# A nanobody against ferredoxin, side chain by side chain

Our target is a ferredoxin from Acidobacteriota: MPGAFRFAGVMALVRVAAAADLGADSVLEVLVGDTPYAICNVGGKITALYGICPHRGGPLGQGAIAGQNVLCPWHAWEWNCATGVNDMDPSKKVAVCDLKIEGGEILLSLPD

Our starting binder is a nanobody of 126 residues: EVQLVESGGGLVQAGDSLRLSCTASGRTLGDDAVAWFRQAPGKEREFVSVIFLYPGKTDYADSVRGRFSISADSAKNTVYLQMNSLKPEDTAVYYCAVMTEPRWLLRERADAYDHWGQGTQVTVSS

This is the structural model for those sequences.
Amino acid sequence: MPGAFRFAGVMALVRVAAAADLGADSVLEVLVGDTPYAICNVGGKITALYGICPHRGGPLGQGAIAGQNVLCPWHAWEWNCATGVNDMDPSKKVAVCDLKIEGGEILLSLPD
Amino acid sequence: EVQLVESGGGLVQAGDSLRLSCTASGRTLGDDAVAWFRQAPGKEREFVSVIFLYPGKTDYADSVRGRFSISADSAKNTVYLQMNSLKPEDTAVYYCAVMTEPRWLLRERADAYDHWGQGTQVTVSS
Repeated sequence: MPGAFRFAGVMALVRVAAAADLGADSVLEVLVGDTPYAICNVGGKITALYGICPHRGGPLGQGAIAGQNVLCPWHAWEWNCATGVNDMDPSKKVAVCDLKIEGGEILLSLPD
Repeated sequence: EVQLVESGGGLVQAGDSLRLSCTASGRTLGDDAVAWFRQAPGKEREFVSVIFLYPGKTDYADSVRGRFSISADSAKNTVYLQMNSLKPEDTAVYYCAVMTEPRWLLRERADAYDHWGQGTQVTVSS
């Protein structure tokens, strides 16, 4: 075995919610450790964003869905649920988190 | 501490237009939410419109949507309410209010606003 530890840089799947608990056109805040994520359902498509609004740190997962976007509950900044891009300024983004749906469970793909 | 002064109220005929102004002093409005509420005699104060100054997002009560427009001029520290196609039921005292720690979900709640102007009377005659 070389001295390199293969788990550094490995993505791990973390179960965060049941898909049935996330209704159409809704958003859910989940925590992995102390890190919040916004899990969006837009027309049946489930995506995930880092859960802190870049504007002033508002909790995106506690907001609402507006069209294709999650709306921050503080100042109503909108971020595309699939791409994380701001609706008014394409240079502003929220990080997208990969996910899988397995057996009705939402699993986030996060660094291990 | 912010102080708010409304202006532009008056007596108009049904179908007319009127523009209200809300000028802030004491500090520059930044990430604040600024709203218009109105109160007719014998009624509770009701939400009319709001602007979240950054990023400029707006909302309206259903009774005024399509007729009223809210906007801001940051250089003048002023928020406007353009009221078109006025109806007698729009008759009220119109108040400007600021929410200094804005929360979108609280935008229609008068008790979420921490600074208020003294109001300007709008009267729409038939």

All the structures and outcomes we will discuss come from computational prediction, and no binding has been measured in an experiment. Residues are numbered sequentially along each chain, without an antibody numbering scheme.

Let's get to know the site. The target presents a stretch from L71 to E78, with strands on either side of a loop made of P73, W74 and H75. Another loop supplies H55 and R56, which the binder meets with D31 of CDR1. From CDR2, binder F52, Y54, P55 and K57 lie mainly along target H75 to E78. From CDR3, binder P102, R103 and W104 gather around the loop between the strands.

Each variant is made from the best design so far and compared with it.

## Along the target from W74 to E78

We begin in CDR3 with R103W, which ranks far lower than the starting design. Binder R103 rests against target W74, and with tryptophan in its place the nanobody cannot be placed on the target with confidence. Arginine can lay its flexible chain and flat, charged tip along an aromatic ring, an arrangement that a rigid indole may be unable to copy.

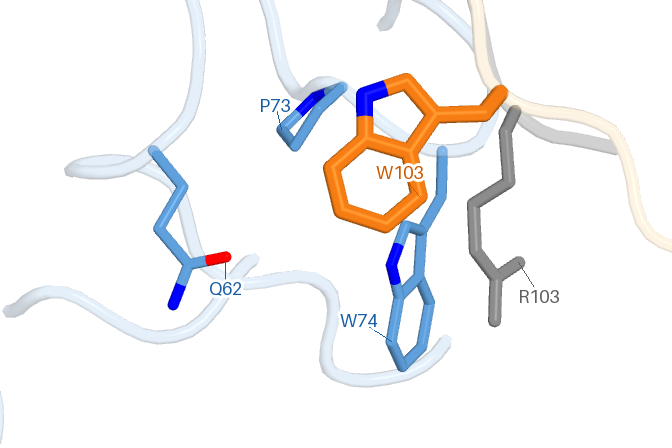
R103W beside target Q62, P73 and W74, with the old side chain in gray, the new one in orange and target residues in blue. In every panel, a dashed line is a polar contact in that particular model; only those that persist from model to model count as bonds in the text.

In CDR2, Y54Q ranks higher than the start. The tyrosine packs against target H55 and W77 and makes a backbone hydrogen bond to W77. Glutamine keeps that bond and gives up the packing, so the contacts alone don't explain the gain, though they suggest the ring is dispensable. We carry Q54 forward in the best design so far.

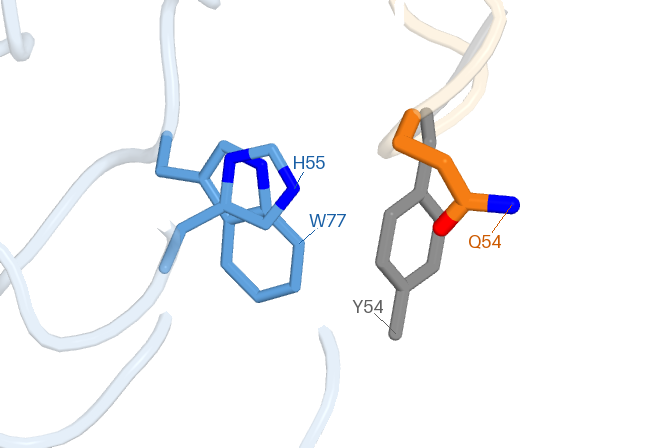
Y54Q with target H55 and W77.

Further along the loop, K57Y underperforms badly in silico. Binder K57 lies against target A76 and forms a salt bridge with target E78, whereas the variant has no reliable pose. Tyrosine puts a neutral ring where a positive charge faces an acid, so either the lost charge or the added bulk could be responsible.

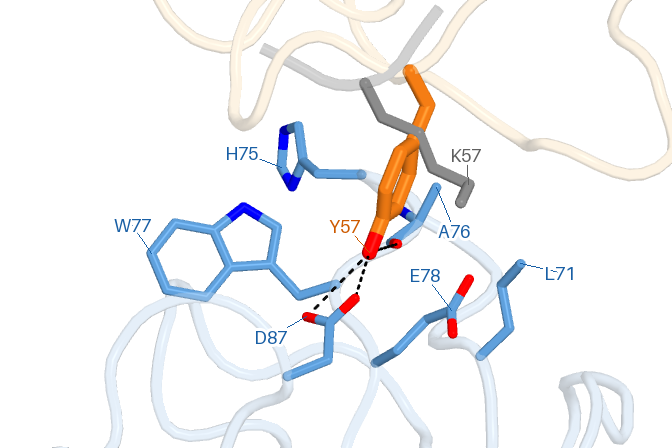
K57Y among target L71, A76, E78 and D87.

P55L ranks far below the best design so far. The binder's proline sits against target W77, and with leucine no convincing complex emerges. Proline offers a compact surface to an aromatic ring while restricting its own backbone. Leucine is also hydrophobic, but probably cannot hold CDR2 in the same shape.

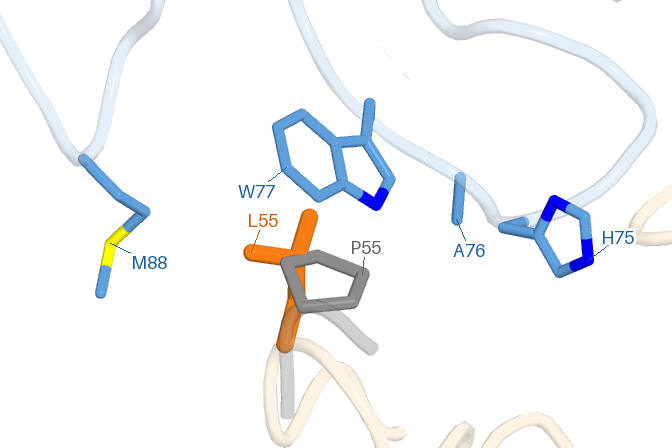
P55L near target A76, W77 and M88.

## Around target H55, R56 and W77

Now take two mutations together, D31W+Q54Y. This variant ranks much lower. Binder D31 hydrogen-bonds to target H55, forms a salt bridge with target R56 and packs against both, while Q54 has its backbone bond to target W77. After the change, the binder's placement is uncertain. The starting design accommodates Y54, which casts suspicion on W31, but this pair doesn't separate their effects.

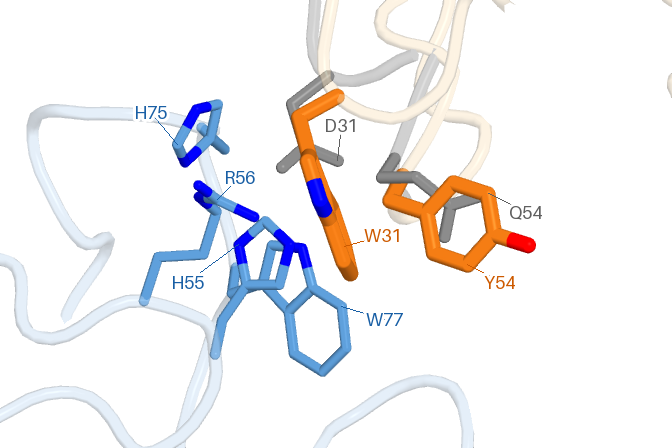
D31W+Q54Y with target H55, R56, H75 and W77.

D31L, on its own, also ranks far lower, and leaves us no dependable pose to inspect. Leucine branches much as aspartate does, but its side chain can neither hydrogen-bond to target H55 nor pair with the charge of R56. We can infer that this corner of the target prefers a polar partner.

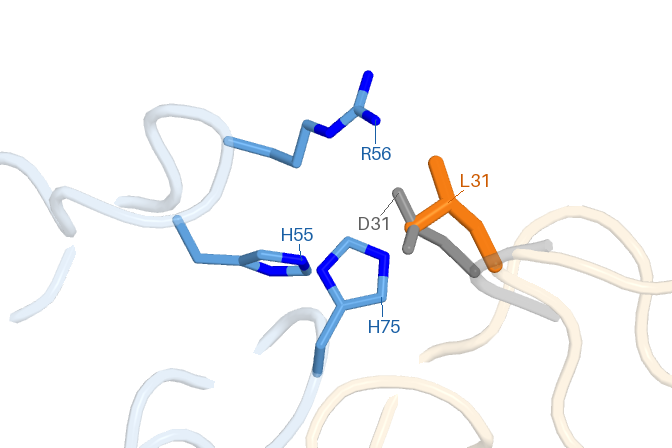
D31L facing target H55, R56 and H75.

Back in CDR2, P55R underperforms by a wide margin in silico. We trade the proline's contact with target W77 for a complex that cannot be modelled confidently. A charged replacement fares like the hydrophobic one, which points toward proline's shape or stiffness as the property that matters.

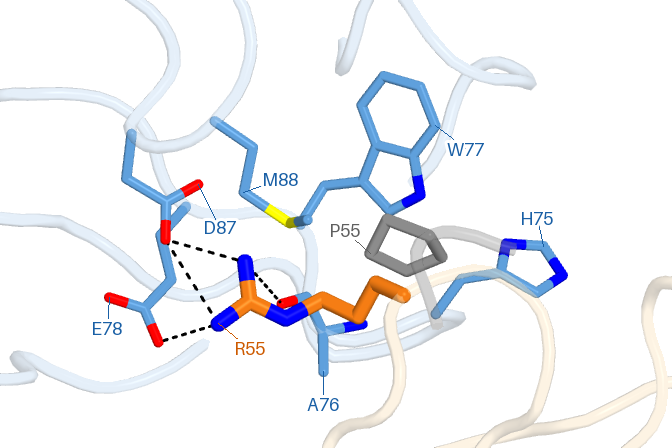
P55R near target W77, E78, D87 and M88.

## Around target H75

With F52M, the ranking is essentially unchanged. Binder F52 leans on target H75, and methionine does the same. Its flexible, unbranched chain and polarizable sulfur plausibly stand in for the aromatic ring. With no clear gain, F52 stays.

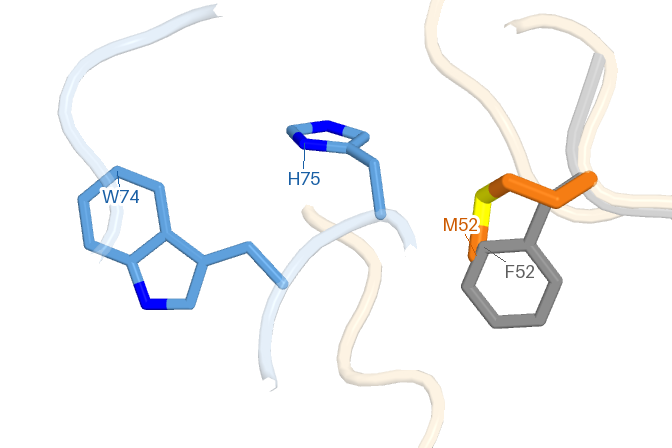
F52M beside target W74 and H75.

At the same position, F52L ranks far lower. Where phenylalanine and methionine both reach target H75, leucine yields no trustworthy pose. Hydrophobicity alone seems insufficient, and the forked end of leucine may fit poorly where a flat ring or a pliable chain can lie.

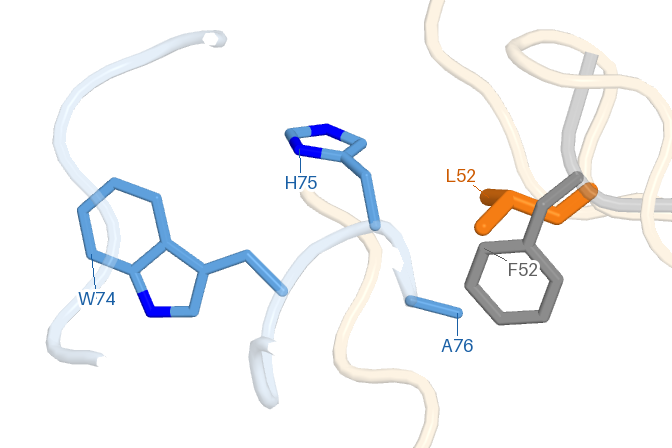
F52L beside target W74, H75 and A76.

Over in CDR3, P102S ranks about level with the best design so far. Binder P102 packs against target H75, while serine only grazes W74 and H75. That suggests the proline's packing contributes little, but serine offers no advantage and we keep P102.

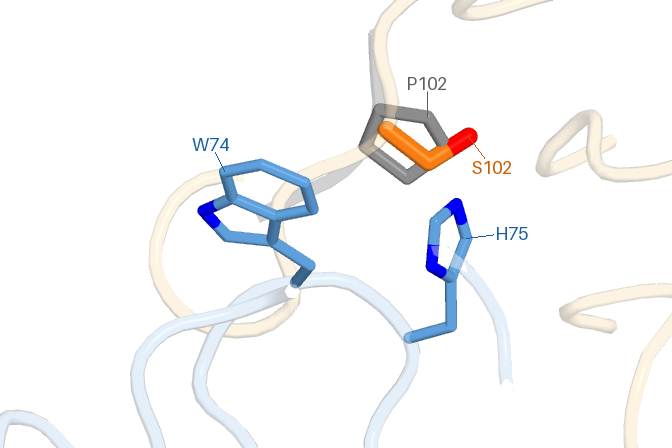
P102S with target W74 and H75.

P102I underperforms heavily in silico. In place of a proline settled against target H75, we have a binder with no well-defined position. Since little serine is tolerated, the likelier problem is isoleucine's bulk, which branches right next to the backbone.

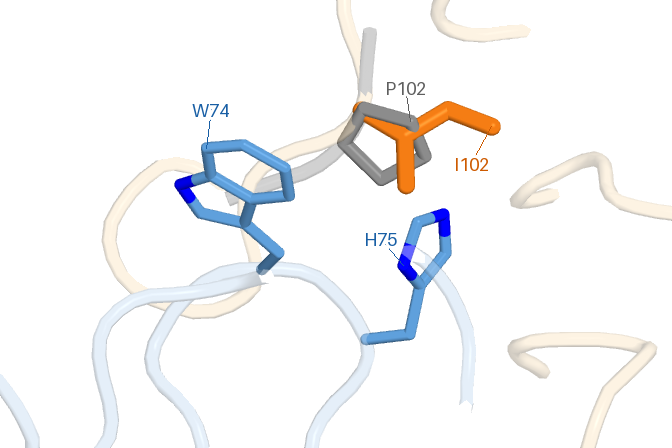
P102I with target W74 and H75.

## The L71 and P73 surface and the charged contacts

G30S+W104Y outperforms the best design so far in silico, and both mutations are carried forward. Binder position 30 has no stable contact with the target as either glycine or serine. Binder W104 packs against target L71 and A76, and its backbone hydrogen-bonds to the backbone of P73 and W74. Tyrosine preserves all that and adds packing against P73. This makes Y104 an appealing explanation, although the pair alone cannot establish it.

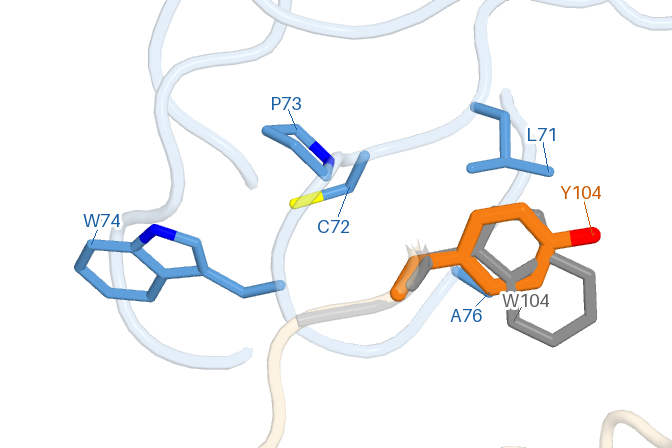
W104Y among target L71, P73, W74 and A76.

In CDR1, D31N ranks lower. By now binder D31 also makes a backbone hydrogen bond to target H75. Asparagine retains it, along with the hydrogen bond to target H55 and the packing against R56, but loses the salt bridge and the packing against H55. The two side chains are nearly the same size, so this is our clearest evidence that the negative charge itself helps.

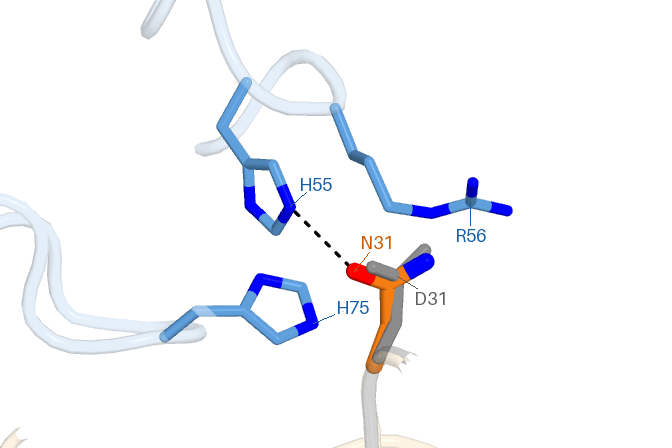
D31N facing target H55, R56 and H75.

Y104W restores the tryptophan while leaving S30 in place, and it underperforms in silico. The backbone bonds and the contacts with target L71 and A76 remain, but the packing against P73 disappears. Here position 104 is isolated, so we can say that tyrosine is preferred, perhaps because its smaller ring settles better on this surface. Whether S30 contributes remains unknown.

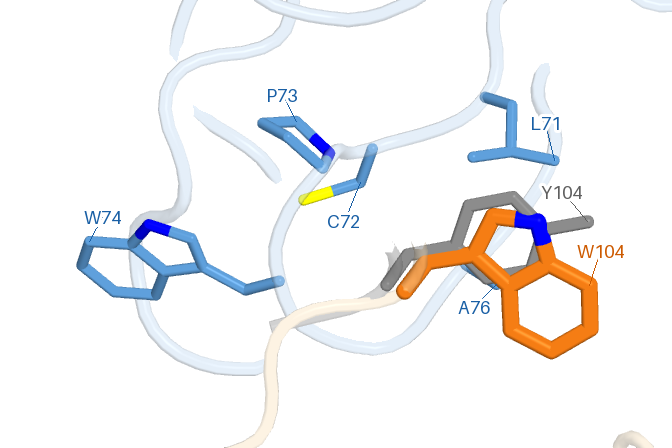
Y104W among target L71, P73, W74 and A76.

In CDR2, P55F+K57R ranks far lower. Beforehand, binder P55 touches target W77, and K57 meets target A76 and E78. Afterward, the prediction is too uncertain to assign contacts. Arginine conserves the charge, and the earlier proline replacements make P55F a reasonable suspect, but we cannot clear K57R without seeing it alone.

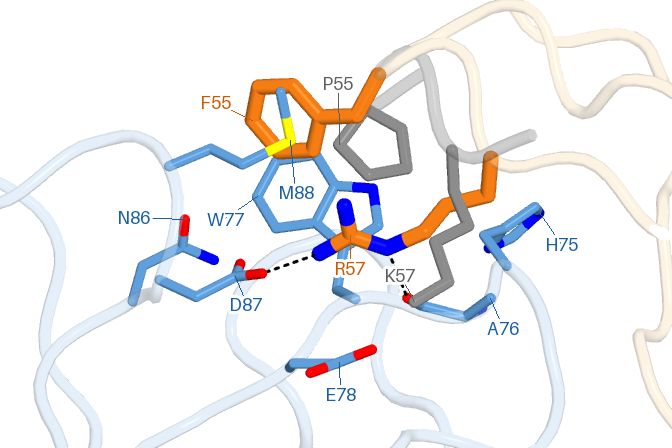
P55F+K57R near target A76, W77, E78, D87 and M88.

Y104G ranks much lower as well. Glycine still makes the backbone hydrogen bonds to target P73 and W74, but the ring's packing against L71, P73 and A76 is gone. The interface also shifts elsewhere: binder R103 leaves target W74, binder K57 gains a salt bridge with target D87, and binder L105 settles against target G63 and P73. Those new contacts evidently don't compensate, and backbone pairing appears to need the support of a side chain here.

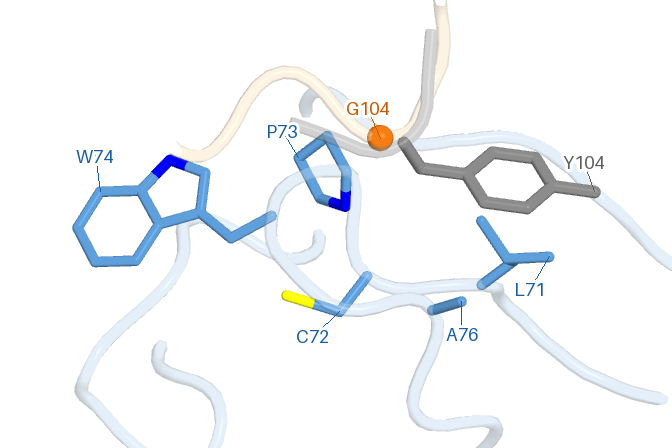
Y104G among target L71, P73, W74 and A76.

One residue along, L105F ranks far higher and becomes the best design so far. Binder L105 only brushes target P73. Phenylalanine packs against P73 and extends to target G63 and A64. Glycine and alanine put little in the way of a broad, flat ring, and proline is a good partner for aromatics, so covering this patch probably accounts for the gain in predicted binding.

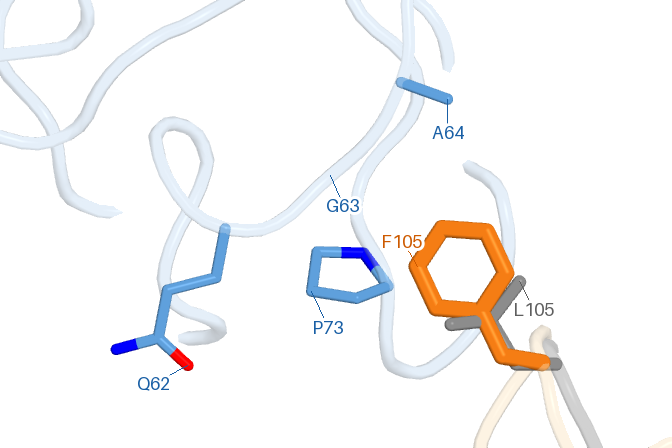
L105F with target Q62, G63, A64 and P73.

## Across the CDR2 and CDR3 contacts

The combination Q54R+Y104W underperforms in silico. Binder R54 keeps the backbone bond to target W77 but brings a positive charge close to target R56, which could be repulsive. W104 this time keeps all of tyrosine's contacts, including target P73, so tryptophan doesn't always forfeit that packing. Still, Y104W has already ranked lower alone, and either mutation or both may be responsible.

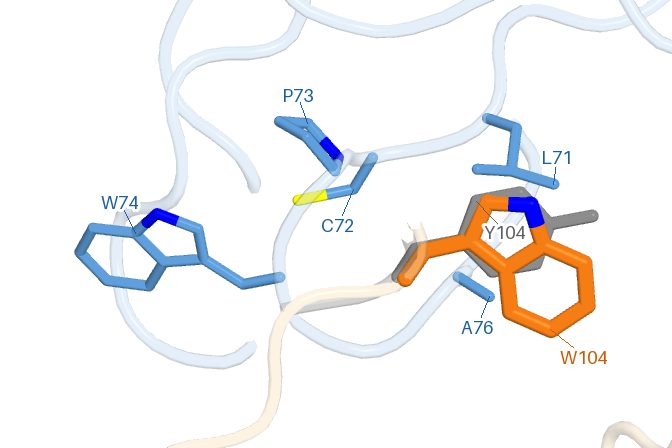
Y104W shown with target L71, C72, P73, W74 and A76.

F52V ranks lower than the best design so far. Valine still contacts target H75, as phenylalanine does. Meanwhile, binder F105 gains contact with target L71 and binder Y104 loses its packing against target P73, so a smaller residue in CDR2 may alter how CDR3 sits. The contacts don't tell us why valine costs less than leucine did in an earlier background.

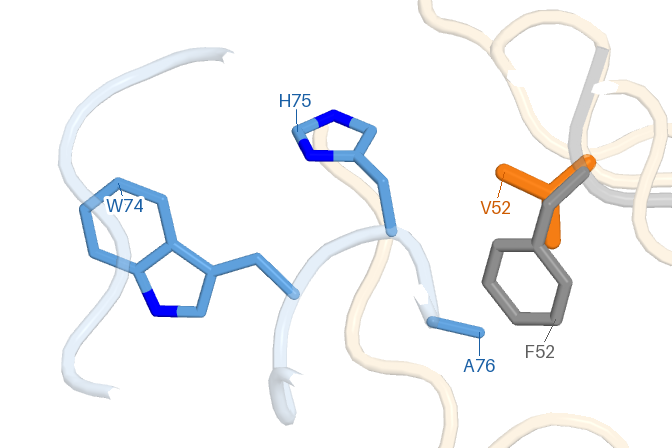
F52V beside target W74, H75 and A76.

## The whole interface

The best design overall carries G30S+Y54Q+W104Y+L105F. It ranks far higher than the start, and its interface is predicted with confidence.

Here is its sequence: EVQLVESGGGLVQAGDSLRLSCTASGRTLSDDAVAWFRQAPGKEREFVSVIFLQPGKTDYADSVRGRFSISADSAKNTVYLQMNSLKPEDTAVYYCAVMTEPRYFLRERADAYDHWGQGTQVTVSS

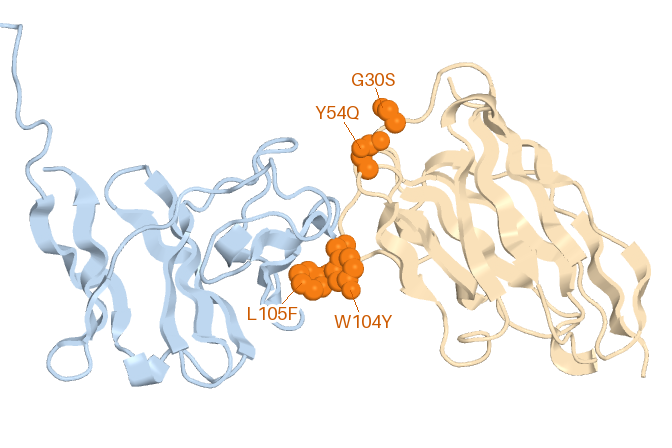
The final complex, with the target in pale blue, the binder in pale orange and side chains that differ from the start as orange spheres.

So what does this target want from a binder? The predictions favor neighboring aromatic rings in CDR3. Tyrosine at 104 covers target L71, P73 and A76 while its backbone pairs with P73 and W74, and phenylalanine at 105 extends that cover to target G63 and A64. They also favor complementary charges, with binder D31 facing target H55 and R56, and binder K57 facing target E78.

Elsewhere on the binder, they favor keeping proline at 55 against target W77 and arginine at 103 against target W74. Beside target H75, position 52 accepts phenylalanine or methionine, and position 102 accepts a compact proline or serine. At binder position 54, glutamine is preferred to tyrosine and preserves the backbone bond to target W77.

The predictions argue against hydrophobic or neutral replacements for D31, branched aliphatic residues at 52 or 102, replacing P55, putting large rings at 57 or 103, and removing the ring at 104. More tentatively, they discourage a positive charge near target R56. Added hydrophobic bulk is favored at 105, where the original side chain hardly reaches the target, while the established contacts mostly call for preserving shape and charge.